# Design review: a nanobody against a bacterial DUF1874 domain-containing protein

The most distinctive residue of this site is the target's N-terminal methionine, a flexible, hydrophobic side chain that both the nanobody's framework and its CDR3 touch in the starting model. The target is a DUF1874 domain-containing protein from bacteria. Every structure and outcome below is computed rather than measured, so even the plausible ones are only predictions.

Target sequence: MKLGLLNTSICTACGTFKLEDLTIEEAKKIAKENKNNLLSAIGHDSTAEIMSEILEVPVEVNRIQFVQEAGQAALVFKILGRPKEGQILDKKAVEEIGYKFQLLGRLD

Starting nanobody: DVQLVESGGGLVQAGGSLRLSCAASGFTISDYDMYWGRQAPGKGREWVSGIDSELGRAAYASSVKGRFTISRDNAKNTLYLQMNNLKPEDTALYYCARSEYWTPNSAFSYWGQGTQVTVSS

This is the structural model for those sequences.
């Protein structure tokens, strides 16, 4: 069962879900422990590049409709605001805006 | 001194049943997410089933759903896996794990040495 990579916290099916905030270090640990078992649903090159830099694992671009299975977890990258008009979205911009990671677990 | 000791493995014919046990010490199992995983020779670790600490909800990999049942006995501090209708594909080293996170494929914080299950055709 693969660890999902998402840029939004979304319940993809009816079920019981558990959403937990992570520190950056916890997110990096989880991503590194799953580096050969990732399922990216990150659709934008800039987001995938930023996540790869922060998590220190390769995050691929993959334009899929993610459907979370029972028992599956997903690592969620959440930017805590909107970029300024004309701002290029890179790691520096994301650090200025603020970001966090969350773990979205599907229990059933 | 967190310790997990699996038992109940063995050789069984296809269609048979086994019940695995995981005796935990050094922590209370109801306080943590608990998992069963398995590893076949030459293959990576596979998550099999988990039970959530807070809600006690069970989840199963699609390959075992309807055949396996996870449970816990908090009085004995023991996790169980009832395995019915066993198939040769279920042959593996089975281990239980305590995890900090609900990450069934990756973030086992502590796990046991495992118990071997061999299913003959």
């Amino acid at each position: 069962m693969k660890l999902g990579l998402l840029n939004t916290s979304i319940c993809t099916a009816c079920g019981t879900f558990k959403l937990e905030d992570l520190t950056i270090e916890e997110a990096k640990k989880i991503a590194k422990e799953n580096k050969n078992n990732l399922l990216s649903a990150i659709g934008h090159d800039s987001t995938a590049e930023i996540m790869s830099e922060i998590l220190e694992v390769p995050v691929e671009v993959n334009r899929i409709q993610f459907v979370q299975e029972a028992g599956q977890a997903a690592l969620v990258f959440k930017i805590l605001g909107r970029p300024k008009e004309g701002q290029i979205l890179d790691k520096k911009a994301v650090e200025e805006i603020g970001y966090k990671f969350q773990l979205l677990g599907r229990l059933d | 001194d967190v310790q997990l000791v699996e038992s109940g493995g063995g050789l069984v014919q296809a269609g048979g049943s086994l019940r695995l046990s995981c005796a935990a010490s050094g922590f209370t199992i109801s306080d943590y997410d608990m998992y069963w995983g398995r590893q076949a020779p030459g293959k990576g670790r596979e998550w099999v089933s988990g039970i959530d600490s807070e809600l006690g909800r069970a989840a199963y990999a699609s390959s075992v759903k309807g055949r396996f049942t996870i449970s816990r006995d908090n009085a004995k501090n023991t996790l169980y896996l009832q395995m019915n209708n066993l198939k040769p594909e279920d042959t593996a080293l089975y281990y239980c794990a305590r995890s900090e996170y609900w990450t069934p494929n990756s973030a086992f914080s502590y796990w046991g040495q495992g118990t071997q299950v061999t299913v003959s055709s």

Numbering runs sequentially along each chain, without an antibody scheme. At the start, the binder's CDR3, from Tyr101 to Asn105, lies across the target's strands, a neighbouring helix and Met1. Binder Asp33 and Asp52 form salt bridges with target Lys18, binder Arg57 pairs with target Asp108, and framework Trp47 rests on target Met1 and Gly71. This design is the running best until a mutant beats it.

1. On the matter of tryptophan 102 to proline, predicted binding suffers badly. This CDR3 tryptophan hydrogen-bonds to the backbone of target Gly71 and Arg106 and lies against Gly71, Gly105 and Leu107. Glycines leave room for a broad ring to approach the main chain. Proline offers neither that breadth nor a hydrogen-bond donor, which may be why the mutant cannot be placed reliably.

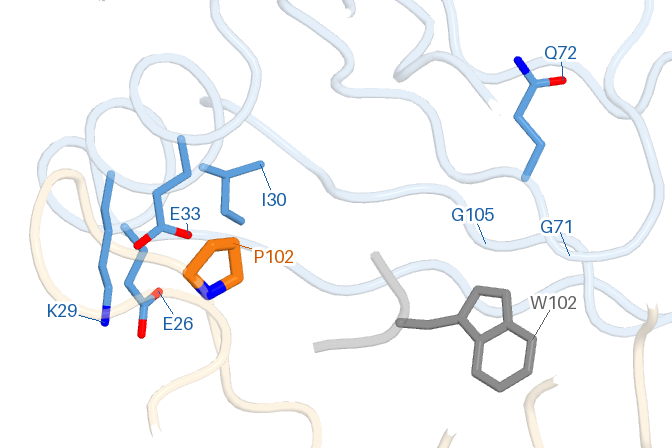
Tryptophan 102 to proline, overlaid on the earlier pose, with the old side chain gray, the new one orange, and target residues including Gly71 and Gly105 blue. The close-ups each come from a single predicted structure, whose polar contacts are dashed; the description keeps to bonds found in a majority of the models.

2. Flag on asparagine 105 to aspartate: a predicted loss of affinity. In CDR3, Asn105 touches target Met1 and hydrogen-bonds to its backbone, while the mutant has no dependable pose. Aspartate keeps the shape but exchanges the amide's donor group for a negative charge, which probably suits that backbone less well.

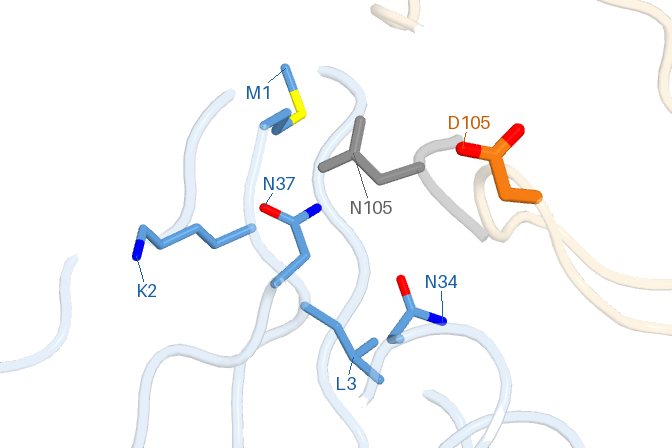
Asparagine 105 to aspartate, overlaid on the earlier pose near target Met1, Lys2 and Asn34.

3. Arginine 57 to glycine is worth a look, because it is predicted to impair binding severely. The CDR2 arginine lies along target Leu107 and forms a salt bridge with Asp108. Glycine has no side chain for either job and may also loosen the loop. No convincing complex emerges.

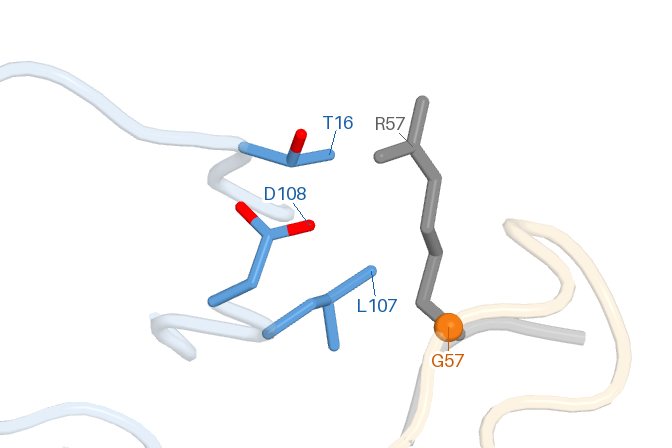
Arginine 57 to glycine, overlaid on the earlier pose near target Thr16, Leu107 and Asp108.

4. Predicted affinity after proline 104 to valine: about unchanged. The CDR3 proline sits against target Met1, Gly71 and Gln72. Valine only grazes Met1, and binder Thr103 loses its contact with target Leu103. The thinner contacts do not explain the level result. Without a gain, the starting design remains the running best.

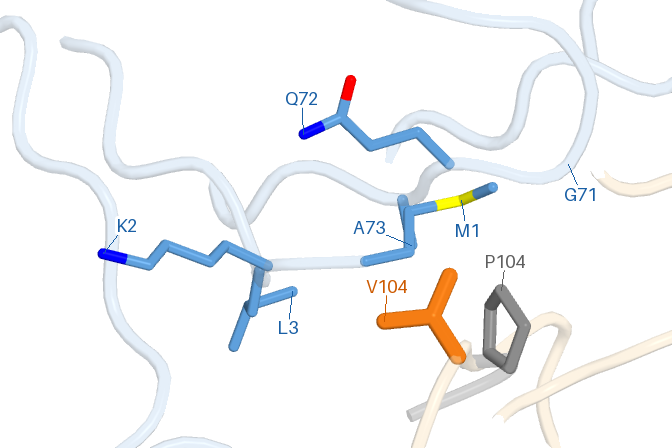
Proline 104 to valine, beside target Met1, Gly71 and Gln72.

5. With tyrosine 101 to asparagine in place, modelled binding falls sharply. This CDR3 ring covers target Leu22, Glu26, Ile30 and Leu103, and the residue hydrogen-bonds to Glu26. The mutant's placement is uncertain. Asparagine is probably too short and polar to cover the hydrophobic patch and still reach the glutamate.

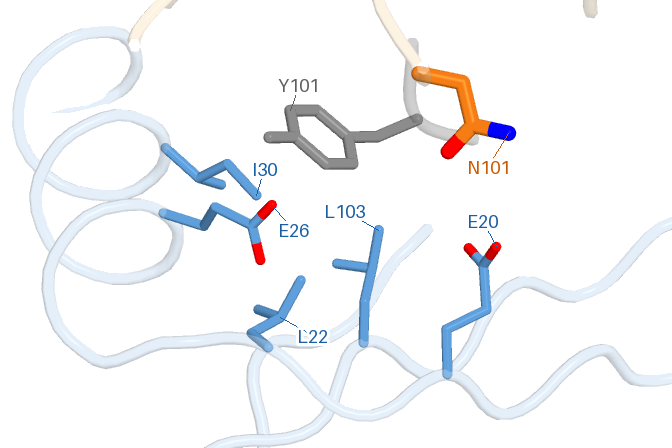
Tyrosine 101 to asparagine, overlaid on the earlier pose near target Leu22, Glu26 and Leu103.

6. If arginine 57 is swapped to asparagine, binding is expected to weaken greatly. The arginine's contacts with target Leu107 and Asp108 give way to a model with no trustworthy pose. Taken with the glycine mutant, this suggests that polarity alone is insufficient, and that the position needs length, positive charge or both.

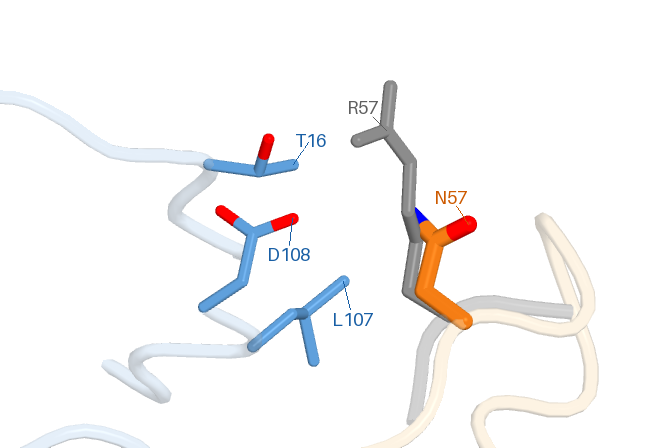
Arginine 57 to asparagine, overlaid on the earlier pose near target Leu107 and Asp108.

7. On the matter of aspartate 33 to histidine, predicted binding improves greatly. The CDR1 aspartate forms a salt bridge with target Lys18, whereas histidine only brushes it, and binder Asp52 loses its own bridge to that lysine. New packing appears elsewhere: binder Arg57 on target Asp108, binder Ala59 on target Ala70, and binder Tyr101 on target Glu20. The benefit may come from a reseating of the nanobody, or from bringing less negative charge to a site rich in acidic residues. This mutant becomes the running best, and His33 is carried forward.

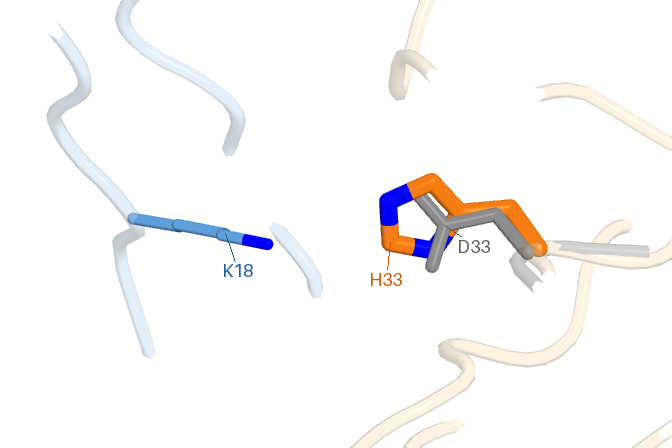
Aspartate 33 to histidine, beside target Lys18.

8. Flag on tryptophan 102 to threonine: a large predicted loss of affinity. In the running best, Trp102 keeps its hydrogen bonds to the target backbone and lies against Gly71, Gly105, Arg106 and Leu107. The threonine mutant finds no reliable seat. Since threonine lacks proline's ring constraint, the missing indole looks like the common cause of both losses.

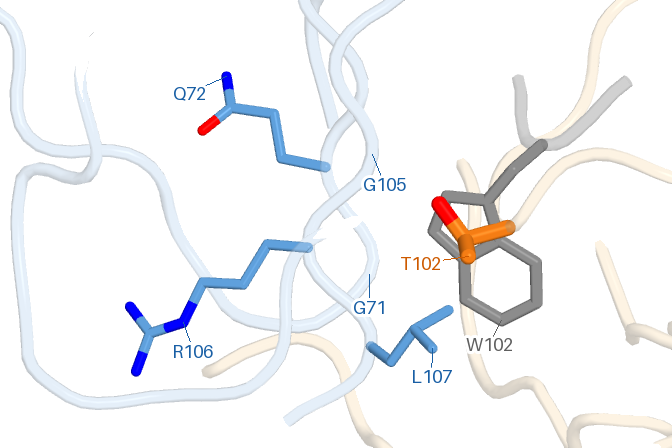
Tryptophan 102 to threonine, beside target Gly71, Gly105, Arg106 and Leu107.

9. Proline 104 to isoleucine deserves attention, because it strongly impairs computed binding. Pro104 now touches only target Met1, and the mutant has no well-defined pose. So small a contact hardly explains the loss, but proline may be holding CDR3 in shape. Valine's neutral result comes from the Asp33 background, so either isoleucine's extra bulk or the changed seating could account for the difference.

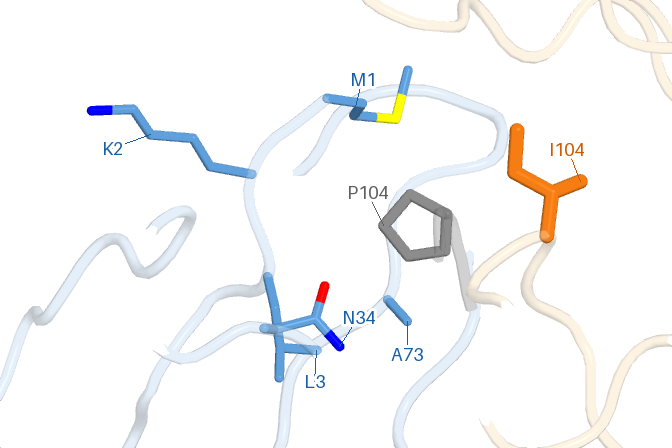
Proline 104 to isoleucine, beside target Met1, Leu3 and Asn34.

10. Predicted affinity after aspartate 52 to asparagine: reduced. Either residue at this CDR2 position rests on target Leu107. Around it, binder Arg57 leaves target Leu107 and binder Trp102 stops packing against target Arg106, while binder Glu54 gains packing and a salt bridge with target Lys18. The aspartate's charge may help position its neighbours, and the new bridge apparently does not compensate.

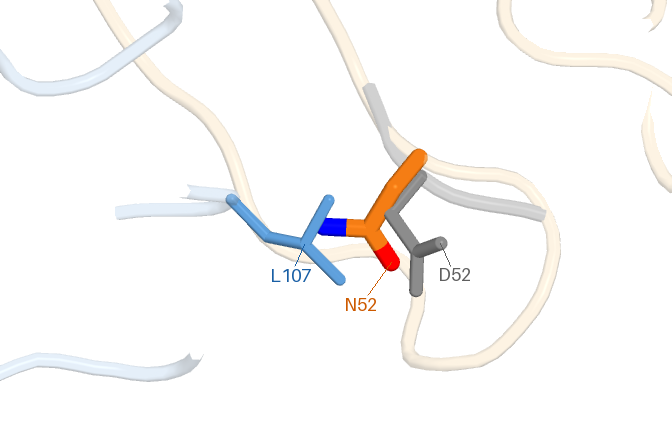
Aspartate 52 to asparagine, beside target Leu107.

11. With aspartate 52 to tyrosine in place, modelled binding falls steeply. An aromatic ring might seem a better partner than aspartate for target Leu107, yet the mutant cannot be positioned with confidence. The likely difficulty is too little room, on top of the lost charge.

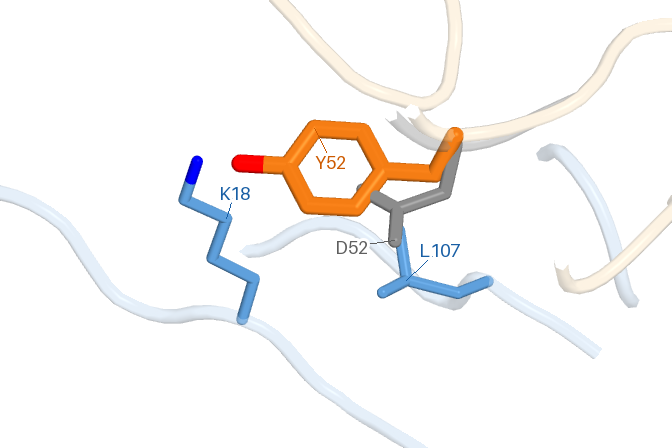
Aspartate 52 to tyrosine, overlaid on the earlier pose near target Lys18 and Leu107.

12. If aspartate 52 is swapped to tryptophan, binding is expected to be much weaker. Again, no credible arrangement replaces the aspartate's contact with target Leu107. Both aromatics fare worse than the similarly sized asparagine, which suggests that removing the charge is costly and adding bulk costs more.

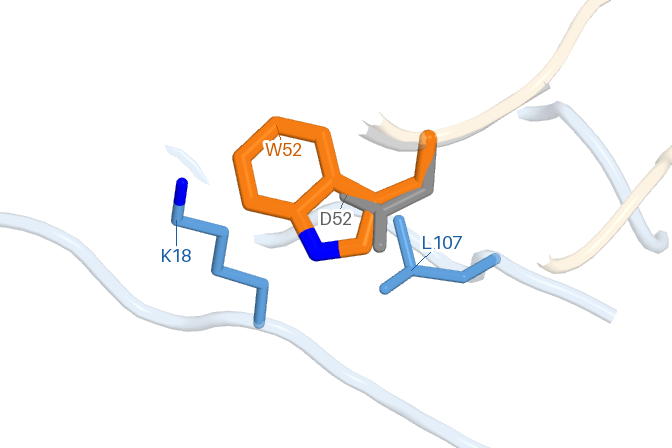
Aspartate 52 to tryptophan, overlaid on the earlier pose near target Lys18 and Leu107.

13. On the matter of tryptophan 102 to lysine, predicted binding suffers heavily. Lysine is long and can donate hydrogen bonds, but the mutant's pose is unresolved. A flexible, charged chain is probably a poor substitute for a flat ring lying over target Gly71 and Gly105, where burying a charge would be expensive.

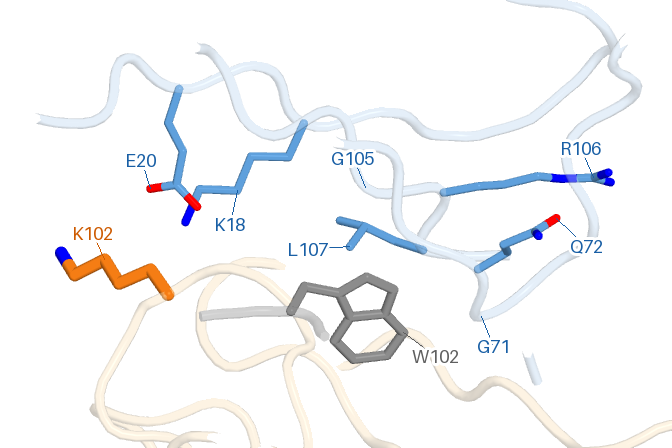
Tryptophan 102 to lysine, overlaid on the earlier pose near target Gly71, Gly105 and Arg106.

14. Flag on proline 104 to tyrosine: a large computed drop in affinity. The proline's modest contact with target Met1 gives way to an unreliable model of the complex. As with isoleucine, a larger side chain on a freer backbone may disturb the loop that presents binder Trp102.

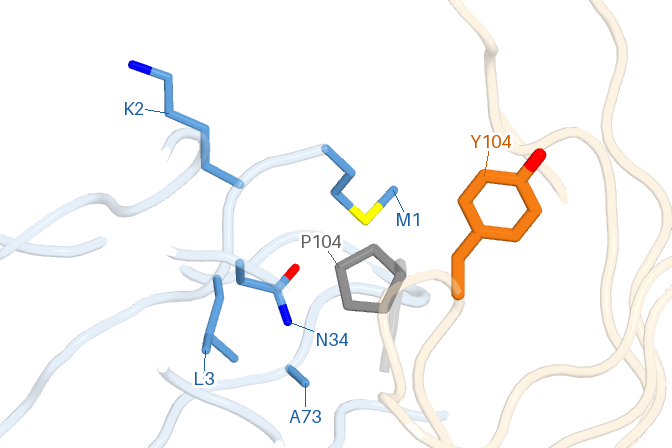
Proline 104 to tyrosine, beside target Met1, Asn34 and Ala73.

15. Alanine 107 to arginine merits a look, because it is predicted to impair binding greatly. This CDR3 alanine fits against Lys29 and Glu33 on the target helix. Arginine could in principle pair with Glu33, but it scarcely makes contact. Binder Phe108 gains packing on that glutamate and binder Glu54 bridges to target Lys18, while binder Tyr101 and Trp102 lose their packing on target Glu20 and Arg106, respectively. The long side chain probably shifts CDR3 from its seat.

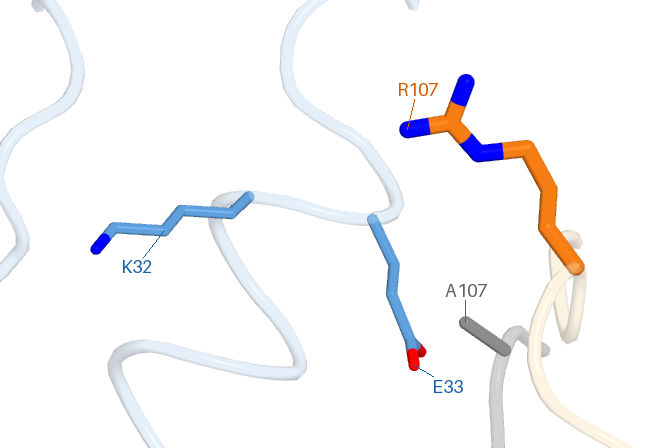
Alanine 107 to arginine, with the old binder overlaid on the new pose near target Lys32 and Glu33.

16. Predicted affinity after asparagine 105 to leucine: much reduced. In the running best, Asn105 hydrogen-bonds with target Asn34, partly through backbone. Leucine instead lies against target Ile30 and Leu103. Binder Trp47, Glu54 and Arg57 gain contacts with target Ala70, Lys18 and Thr16, respectively. However, binder Arg57 and Ala59 lose their packing on target Asp108 and Ala70, and binder Trp102 loses its hydrogen bond to target Gly71. The new hydrophobic contact seems to pull the interface out of register.

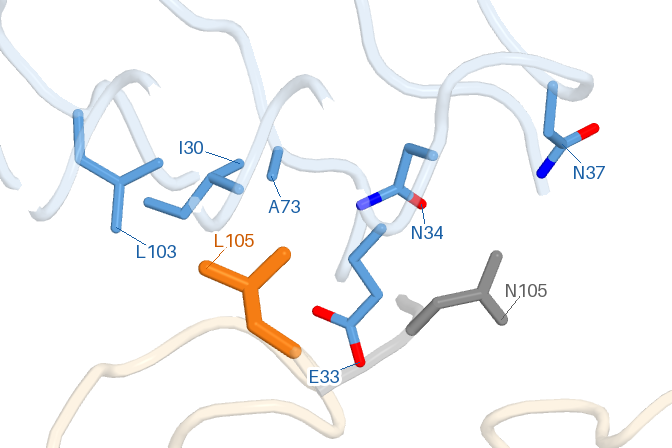
Asparagine 105 to leucine, beside target Ile30, Asn34 and Leu103.

17. With tyrosine 101 to arginine in place, modelled binding rises. Arginine keeps the tyrosine's packing on target Glu20, Leu22 and Leu103, and replaces the hydrogen bond to Glu26 with salt bridges to Glu20 and Glu26. Its aliphatic stem appears to cover the leucines while its charged tip reaches the acids, a span that asparagine lacks. Binder Asn105 loses its backbone hydrogen bond with target Asn34, but the mutant becomes the running best.

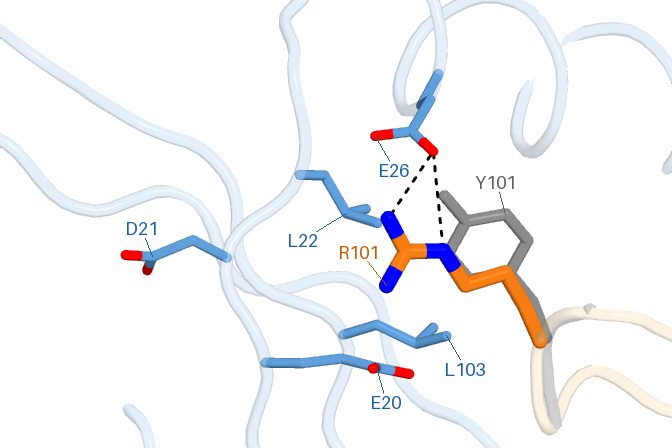
Tyrosine 101 to arginine, beside target Glu20, Leu22, Glu26 and Leu103.

The best design overall combines aspartate 33 to histidine with tyrosine 101 to arginine. It is predicted to bind far better than the start, and its modelled interface is moderately confident.

Final nanobody: DVQLVESGGGLVQAGGSLRLSCAASGFTISDYHMYWGRQAPGKGREWVSGIDSELGRAAYASSVKGRFTISRDNAKNTLYLQMNNLKPEDTALYYCARSERWTPNSAFSYWGQGTQVTVSS

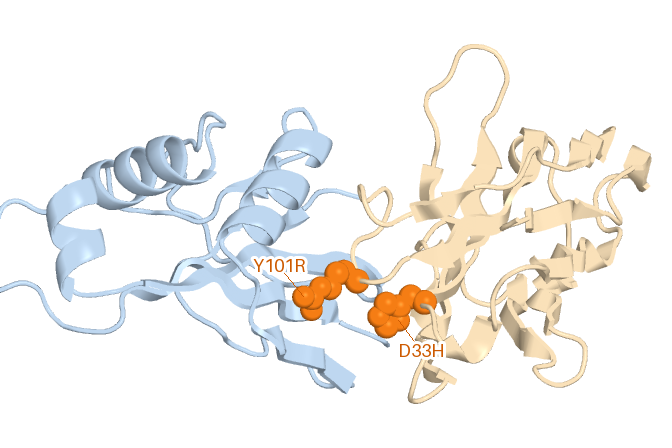
The whole final complex, with the target pale blue, the binder pale orange, and the side chains that differ from the start as orange spheres.

For this target, the predictions favor an interface carried by binder positions 57, 101 and 102. Position 102 wants tryptophan, flat against target Gly71 and Gly105 and hydrogen-bonded to the backbone. Position 101 wants a side chain long enough to cover target Leu22 and Leu103, preferably with a positive tip for Glu20 and Glu26. Position 57 wants arginine, running past target Leu107 to Asp108.

Around that core, the models prefer histidine to aspartate at binder position 33, even at the cost of salt bridges to target Lys18. They also favor keeping the binder's compact Asp52, Pro104, Asn105 and Ala107, although Pro104 and Asn105 make no notable target contact in the final model and may serve mainly to shape the loop. The swaps to avoid are those that replace Trp102, shorten 57 or 101, put large side chains at 52, 104 or 107, or make 105 acidic or hydrophobic. A new salt bridge or hydrophobic contact is not enough for a predicted gain when the core residues lose contacts in exchange.